# Exploring a minibinder interface on acetoin dehydrogenase

The target was acetoin dehydrogenase from Pseudomonadota.

Target sequence: MIENWITIGGVRIRYVDSGGEGIPMFLLSGIGGSLEFWSNQFGALGESLRLIAWDYPGHGLSDGDGLPHDPDRYATFALDVMNTLGLERVVAVGNSLGGAIALRMAGLAPDRIAGLVLASPAMMGPEVFLPFRLMALPLLGELMNKPGKLSVEQQIAALFHDPASATVALRRVIWRNVHKDGASRTLLATMRLTLWIGGVRKRYWARSRALLAATTCPILFIHGRQDVVLPVQQSIDCAGLNPRAEVKLIEDCGHTPQIEIPERFNEELLAFARKVDGGLEVSQ

Starting minibinder: KKKISESTAKEFKEILKAMIEYLKEILKLIKKKKKDEEVEKMEKTVEKYEEKLEKKADDKDRDTWKELWEDMIKLLGKMFEDADE

Folding the sequences together gives this model.
Amino acid sequence: MIENWITIGGVRIRYVDSGGEGIPMFLLSGIGGSLEFWSNQFGALGESLRLIAWDYPGHGLSDGDGLPHDPDRYATFALDVMNTLGLERVVAVGNSLGGAIALRMAGLAPDRIAGLVLASPAMMGPEVFLPFRLMALPLLGELMNKPGKLSVEQQIAALFHDPASATVALRRVIWRNVHKDGASRTLLATMRLTLWIGGVRKRYWARSRALLAATTCPILFIHGRQDVVLPVQQSIDCAGLNPRAEVKLIEDCGHTPQIEIPERFNEELLAFARKVDGGLEVSQ
Amino acid sequence: KKKISESTAKEFKEILKAMIEYLKEILKLIKKKKKDEEVEKMEKTVEKYEEKLEKKADDKDRDTWKELWEDMIKLLGKMFEDADE
């Protein structure tokens, strides 16, 4: 992947654009992640589909903007990224926090979002990973996110059903991301806005459910059955709110289907792109 | 002798339970990397915290629970420091 840079409101943002044909697939990572979490999609689909991934403010190699972001503010920022890159209309593909962002983009600018692919999306119900709820407490979150080996191992244990999904290359990316100056502060600001010790704050998951019910584009949920961060039942229940929603449940998969089961995820993404845009056929 | 509301006491007990569960999960990760006398001591300390929480029903609940929380925070800090050796 060849990185490029844009500036939005004085903030340097890293992105990758595969430059393929068709409607852009706008790829949105989870909290604390980076565009490399989509490497398996760029590798398999980058010549068949136009793929765009980017690092949020304070994530990956992008600058921080010194502001606390919730999913609504991230969604506004994501629309600014689309505008700066000249992307009139996209399929928004989001994992975890990125799913919550994608859904809010569709609410804010429905004519800009041709479809939603929601991979283990956050903010769909009150339940969330116990350590994330603890991070909402004063001082404890800073300790729990101290850069180092344990932070990396915790992330791997949470993200993946099989730890072997964390290749040497991916572990290096996670190490870099954890050690980025300001990364812990950025992550905790979002966590504390959206979570409390009892789970996801009601206004965020209730808003997600209202947005899902009102969404008029096609929606695909993809959720690993072994996800310990977000229960698969949330995707099942939320898909029931909209007749345009389909659900694909993946066995032997945790929180990151795009990394853990990349062949299956890539097949679903390609099929969805064809459905939405009359998409490109991919020669296997 | 200080008392807190019943609803506040319930919430605090749930936070302590959550912290014990988290400490146990972190300990599993640490044990995969090394197994020594210090890790065994940490394990026994977490067991003691769990026992204290199960048996806590006296007139010092607030101060004892605050003390237990502070001990858990210190242990977690040590776990992170030791994991980077």

All structures and outcomes here are computed predictions, with no binding measurements behind them.

## The binder's first and third helices

The first variant combined I26V, W69M and L76M, and it underperformed the starting design in silico. Ile26, on the binder's first helix, had packed against target Leu150 and Gln154. On its third helix, Trp69 had covered target Leu137 and Leu140, while Leu76 met Leu143. Smaller or more flexible side chains may have loosened this hydrophobic fit, but the variant could not be placed reliably on the target.

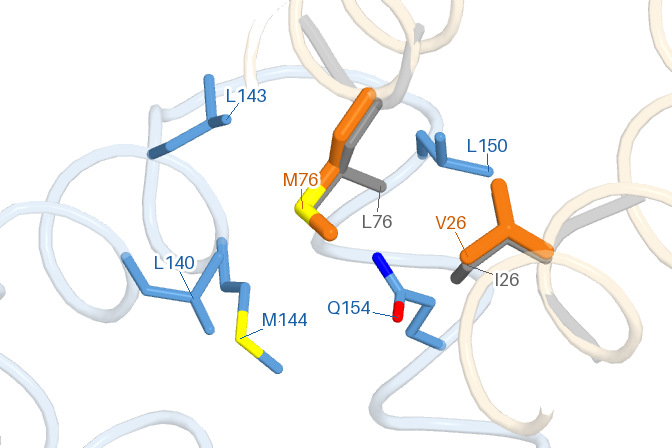
L76M and I26V near target Leu143, Leu150 and Gln154, with old side chains gray, new ones orange and target residues blue. In every panel, a dashed line is a polar contact in that particular model; the text counts only contacts that most of the models share.

L29M, L68I and F80Y together also underperformed. Binder Leu29 had rested on target Leu150 and Gln154, and Phe80 on target Met144 and Leu150; binder Leu68 had no consistent contact. These swaps were chemically mild, and without a dependable model of the complex, the loss went unexplained.

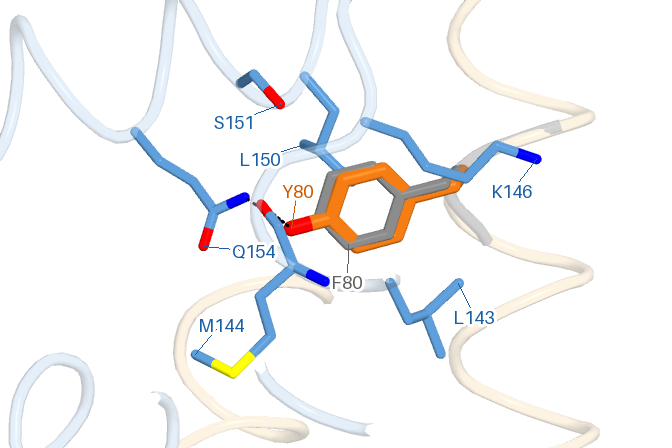
F80Y beside target Met144, Leu150 and Gln154.

With L29R, M79F and E85D, computed performance fell far below the parent sequence. Binder Met79 and Glu85 had only grazed target Leu150 and Lys149, respectively. Arginine put a charge where binder Leu29 had packed against target Leu150, a plausible penalty, though the binding geometry was unresolved.

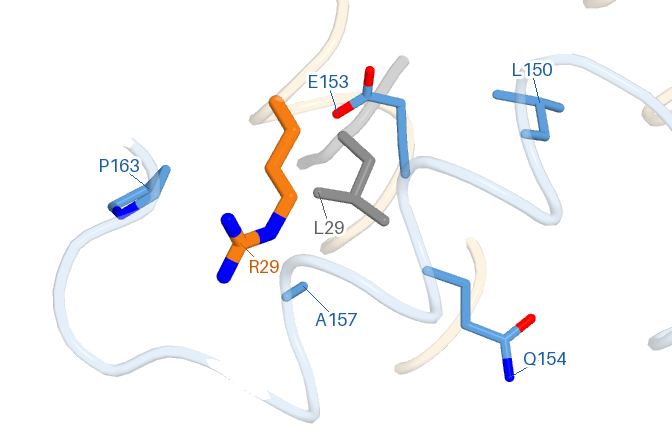
L29R near target Leu150, Glu153 and Gln154.

A variant carrying A18Y, M19W and F80M underperformed badly. On the first helix, Ala18 had sat against target Leu130 and Met19 against target Leu140. Two large rings may have crowded those sites, while position 80 lost its ring beside target Met144. No trustworthy arrangement emerged to distinguish these possibilities.

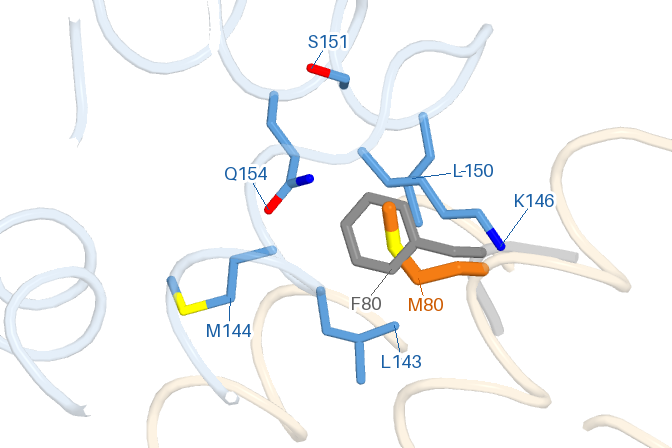
F80M beside target Met144 and Leu150.

M19V, Y22Q and L29I likewise produced a large deficit in silico. Binder Tyr22 had spanned target Pro131, Leu134, Met144 and Gln154, hydrogen-bonding to the last. Glutamine offers much less nonpolar surface, and valine and isoleucine branch close to the backbone, which suits helices less well. The variant's placement remained uncertain.

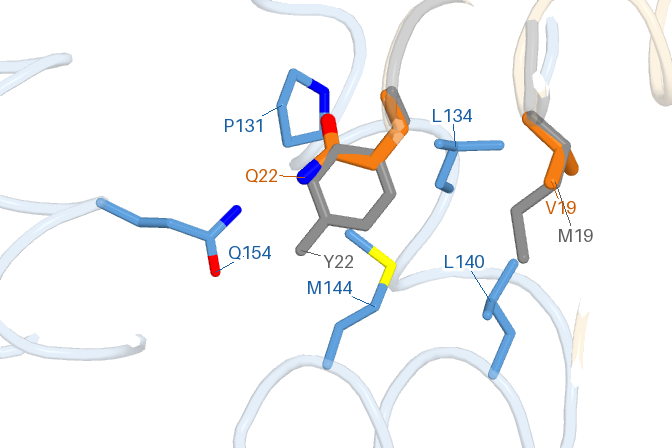
Y22Q and M19V near target Pro131, Leu134, Leu140 and Met144.

Changing the third helix with L76F, F80L and E81I gave a variant that underperformed. The swaps added a ring facing target Leu143, removed one facing Met144 and Leu150, and replaced a glutamate that had brushed target Lys146. No reliable complex was predicted, but hydrophobicity alone was evidently insufficient.

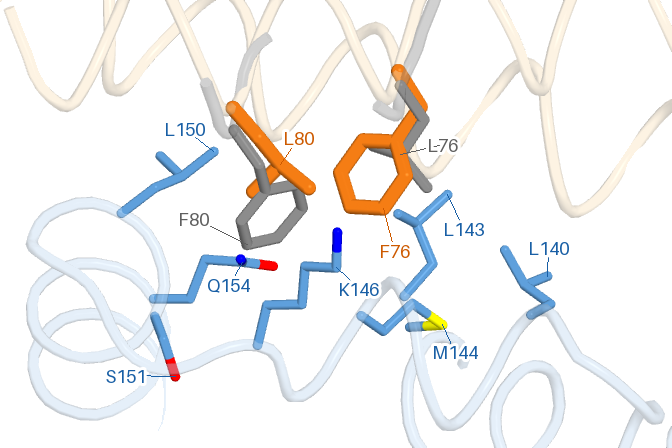
F80L and L76F near target Leu143, Met144 and Leu150.

E21S, Y22D and A83I underperformed by a wide margin. Binder Glu21 had leaned on target Leu130, and Ala83 on target Leu150. Aspartate replaced the broad ring of binder Tyr22 with a short, charged group facing a largely oily patch. That was probably costly, although the variant found no convincing position.

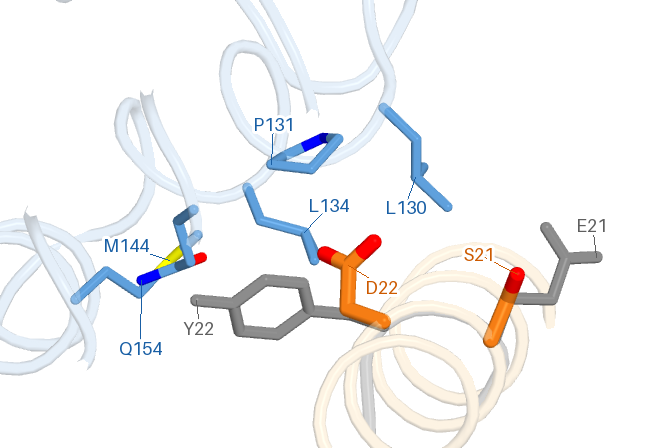
Y22D and E21S near target Leu130, Pro131 and Leu134, with the variant overlaid on the earlier design's pose.

## The edge at target Lys149 and Glu153

The pair K33M and E38T far outperformed the parent sequence in silico. Binder Lys33 had formed a salt bridge with target Glu153. Methionine gave that up but packed against target Lys149, Leu150 and Glu153. Exposed salt bridges often contribute little, and an uncharged chain may have better suited the leucine and its neighbors' carbon stems.

Binder Met19 also gained target Leu134, Ile30 gained Leu150, and Leu29 shifted from Leu150 to Ala157, while Trp69 lost Leu137. Position 38, on the second helix, made no lasting contact before or after, but its contribution could not be separated. Both swaps entered the parent sequence.

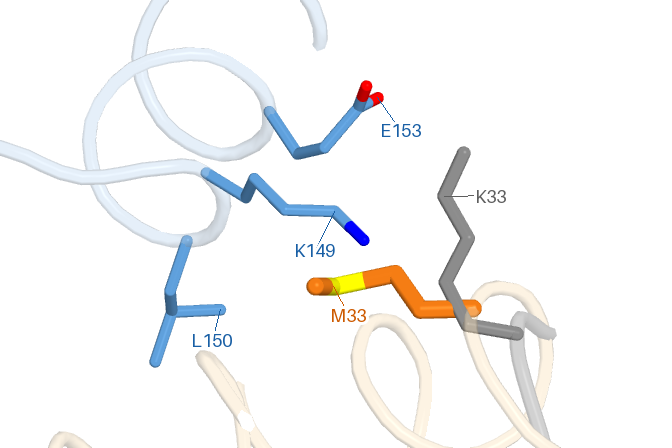
K33M beside target Lys149, Leu150 and Glu153.

## Around target Met144 and Gln154

On this background, Y22Q, L29M and F80Y underperformed sharply. Binder Gln22 kept its contacts with target Pro131, Leu134 and Met144 but lost Gln154. Binder Tyr80 hydrogen-bonded to that glutamine and to the Met144 backbone. Met29 traded target Ala157 for Leu150, which binder Ile30 and Met33 no longer touched. The new hydrogen bonds apparently could not offset the lost ring and altered packing.

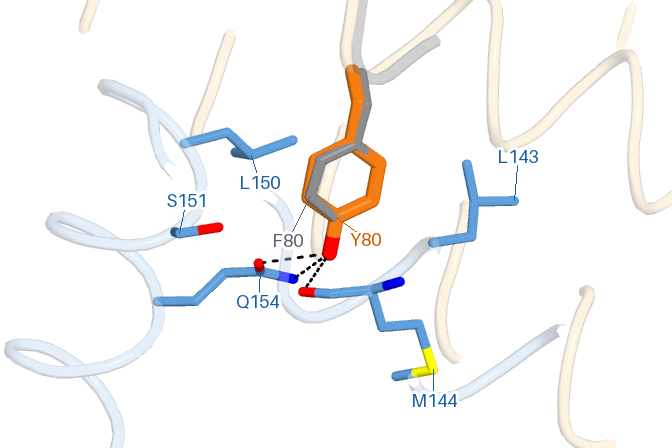
F80Y near target Met144, Leu150 and Gln154.

Combined instead with M19I and L76T, F80Y gave a variant that outperformed the parent sequence. Binder Ile19 retained target Leu134 and Leu140, and the smaller Thr76 touched target Leu140 as well as Leu143. Tyr80 added packing and a hydrogen bond with target Gln154. Meanwhile, binder Tyr22 stopped packing on Gln154 but kept its hydrogen bond, and Trp69 moved from target Leu140 to Leu137. All three swaps were kept, with the credit undivided.

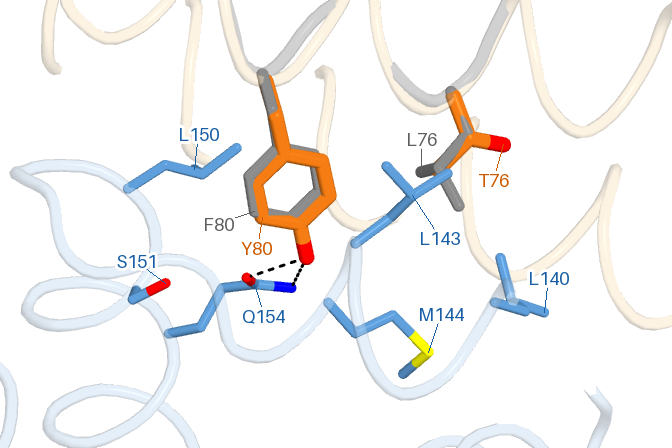
F80Y and L76T near target Leu140, Leu143, Met144 and Gln154.

Y22F, I73Y and Y80V led to heavy underperformance. Binder Phe22 packed broadly but lacked the hydroxyl to bond with target Gln154. Binder Ile73 had touched target Leu139, Leu140 and Leu143, whereas tyrosine missed Leu140. Val80 scarcely reached target Leu143 and Leu150, giving up tyrosine's packing and hydrogen bond. Any of these losses could have mattered.

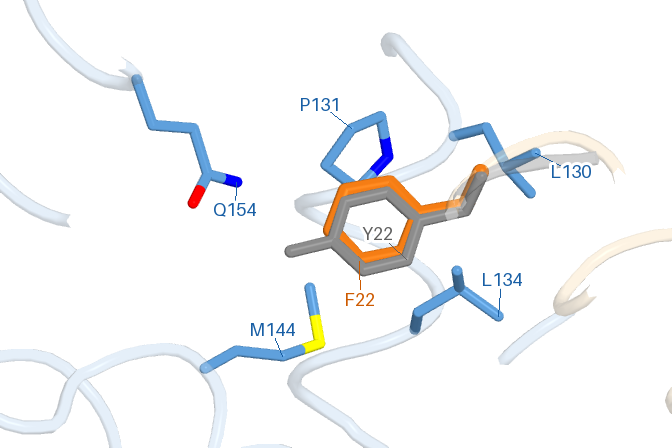
Y22F near target Pro131, Leu134, Met144 and Gln154.

The variant with K55E, I73L and Y80F outperformed in silico. Binder Phe80 still packed against target Met144, Leu150 and Gln154 without a hydrogen bond, suggesting that the ring mattered more than the hydroxyl. Leu73 kept the same three target leucines, and binder Trp69 regained target Leu140. Position 55, on the second helix, had no sustained contact either way. These modest changes did not clearly explain the gain, and all three swaps were carried forward.

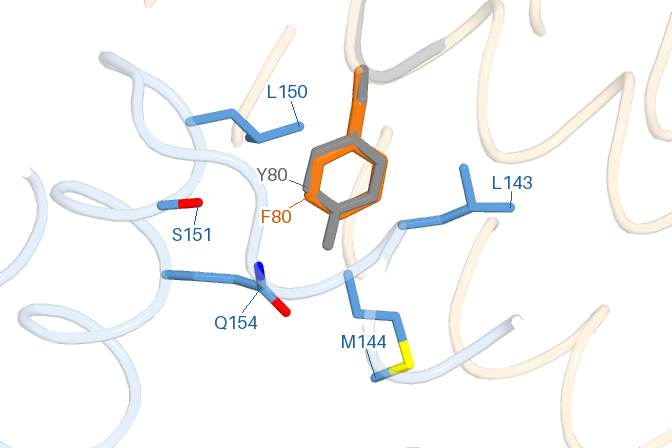
Y80F near target Met144, Leu150 and Gln154.

Y22Q, L29M and F80Y, applied to this updated parent sequence, again underperformed greatly. Binder Tyr80 recovered its hydrogen bond to target Gln154, but Gln22 reached only target Pro131 and Leu134. Met29 left target Ala157 for Leu150 and Glu153, and binder Ile26 lost Gln154. Since Tyr80 had also appeared in an improved variant, its companions were likelier causes, particularly Gln22.

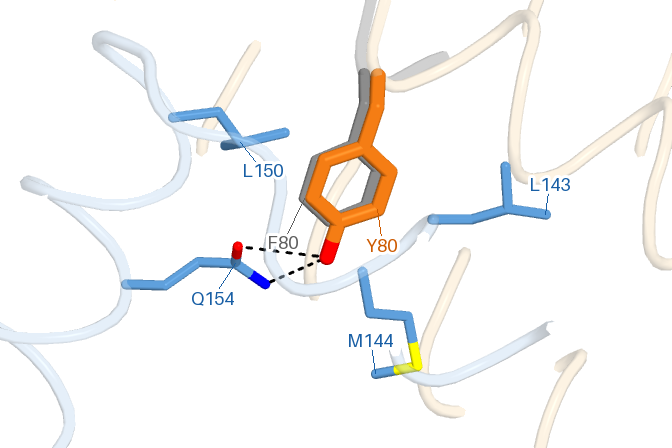
F80Y beside target Leu143, Met144, Leu150 and Gln154.

## The surface around target Leu150

A large computed loss followed I26W, T76V and F80H. Binder Trp26 added target Met144 to its contacts and Leu29 regained target Leu150, while Val76 lost target Leu143. His80 left target Met144 and Gln154, packing on Lys146 and Leu150 and hydrogen-bonding to Ser151 and the Lys146 backbone. Those polar contacts may have been a poor exchange for phenylalanine's hydrophobic fit.

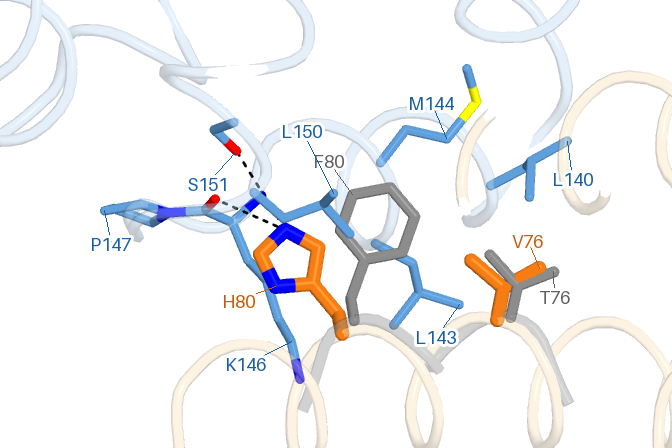
F80H and T76V near target Leu143, Met144, Lys146 and Ser151.

L29I, M33S and F80D strongly underperformed the parent sequence. Isoleucine reshaped the side chain facing target Gln154 and Ala157, serine lacked methionine's reach toward target Leu150, and aspartate brought charge beside target Met144. Stripping hydrophobic cover from two sites was a plausible cause, but the modeled complex was too uncertain to show it.

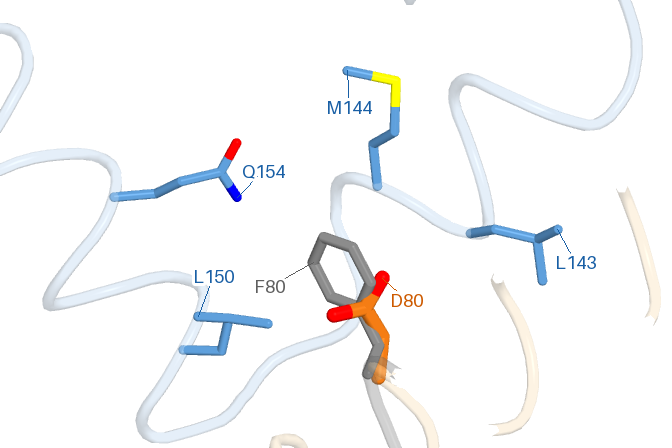
F80D near target Met144 and Leu150, with the variant superimposed on the earlier design's pose.

I15V, F80I and A83F underperformed as well. Binder position 15 only skimmed target Leu137 and Ile197 with either side chain. Ile80 kept target Leu150 but lost Met144 and Gln154. Phe83 added target Lys149 and Leu29 added Glu153, yet binder Met33 lost Lys149 and Leu150, and Ile30 lost Leu150. The larger ring at 83 may have displaced these neighbors.

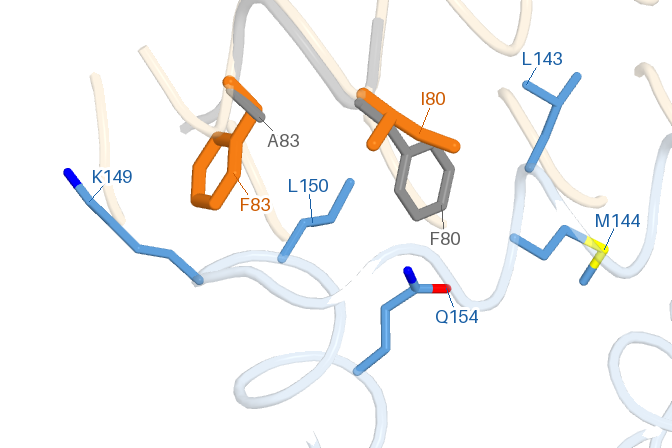
F80I and A83F near target Met144, Lys149, Leu150 and Gln154.

## The interface as a whole

The best design carried M19I, K33M, E38T, K55E, I73L and L76T, with phenylalanine restored at 80. It far outperformed the starting design in silico, and its interface was predicted with confidence.

Final minibinder: KKKISESTAKEFKEILKAIIEYLKEILKLIKKMKKDETVEKMEKTVEKYEEKLEEKADDKDRDTWKELWEDMLKLTGKMFEDADE

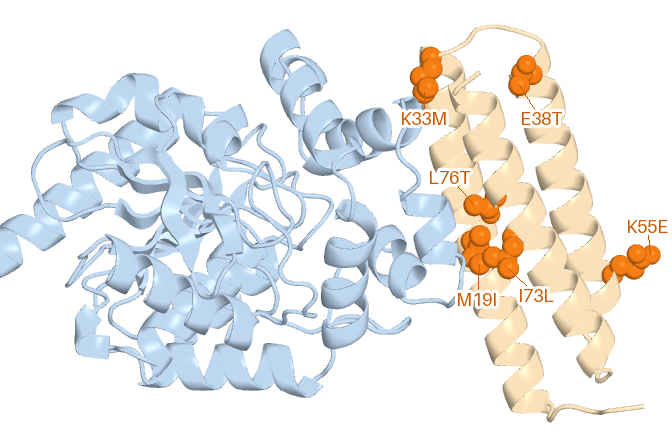
The whole final complex, with the target pale blue, the binder pale orange and side chains that differ from the start as orange spheres.

The predictions favored two binder helices covering a mostly hydrophobic target surface, with rings at two positions. At 22, they favored tyrosine, spanning target Pro131, Leu134 and Met144 and hydrogen-bonding to Gln154. At 80, phenylalanine or tyrosine fitted against target Met144, Leu150 and Gln154.

Around those rings, the preferred binder placed Ile19, Trp69, Leu73 and the small Thr76 over the patch formed by target Leu134, Leu137, Leu139, Leu140 and Leu143. Binder Ile26, Ile30, Met33 and Ala83 surrounded target Leu150, with methionine apparently preferable to a salt-bridging lysine at 33. Binder Leu29 met target Gln154 and Ala157, and Asp84 hydrogen-bonded to the backbone of target Lys149 and Leu150.

The predictions argued against losing either ring, placing charge at binder positions 22, 29 or 80, and enlarging Ala18 or Ala83. Extra hydrogen bonds did not appear to rescue lost packing. Because swaps always came in groups, each single-position preference remained an inference.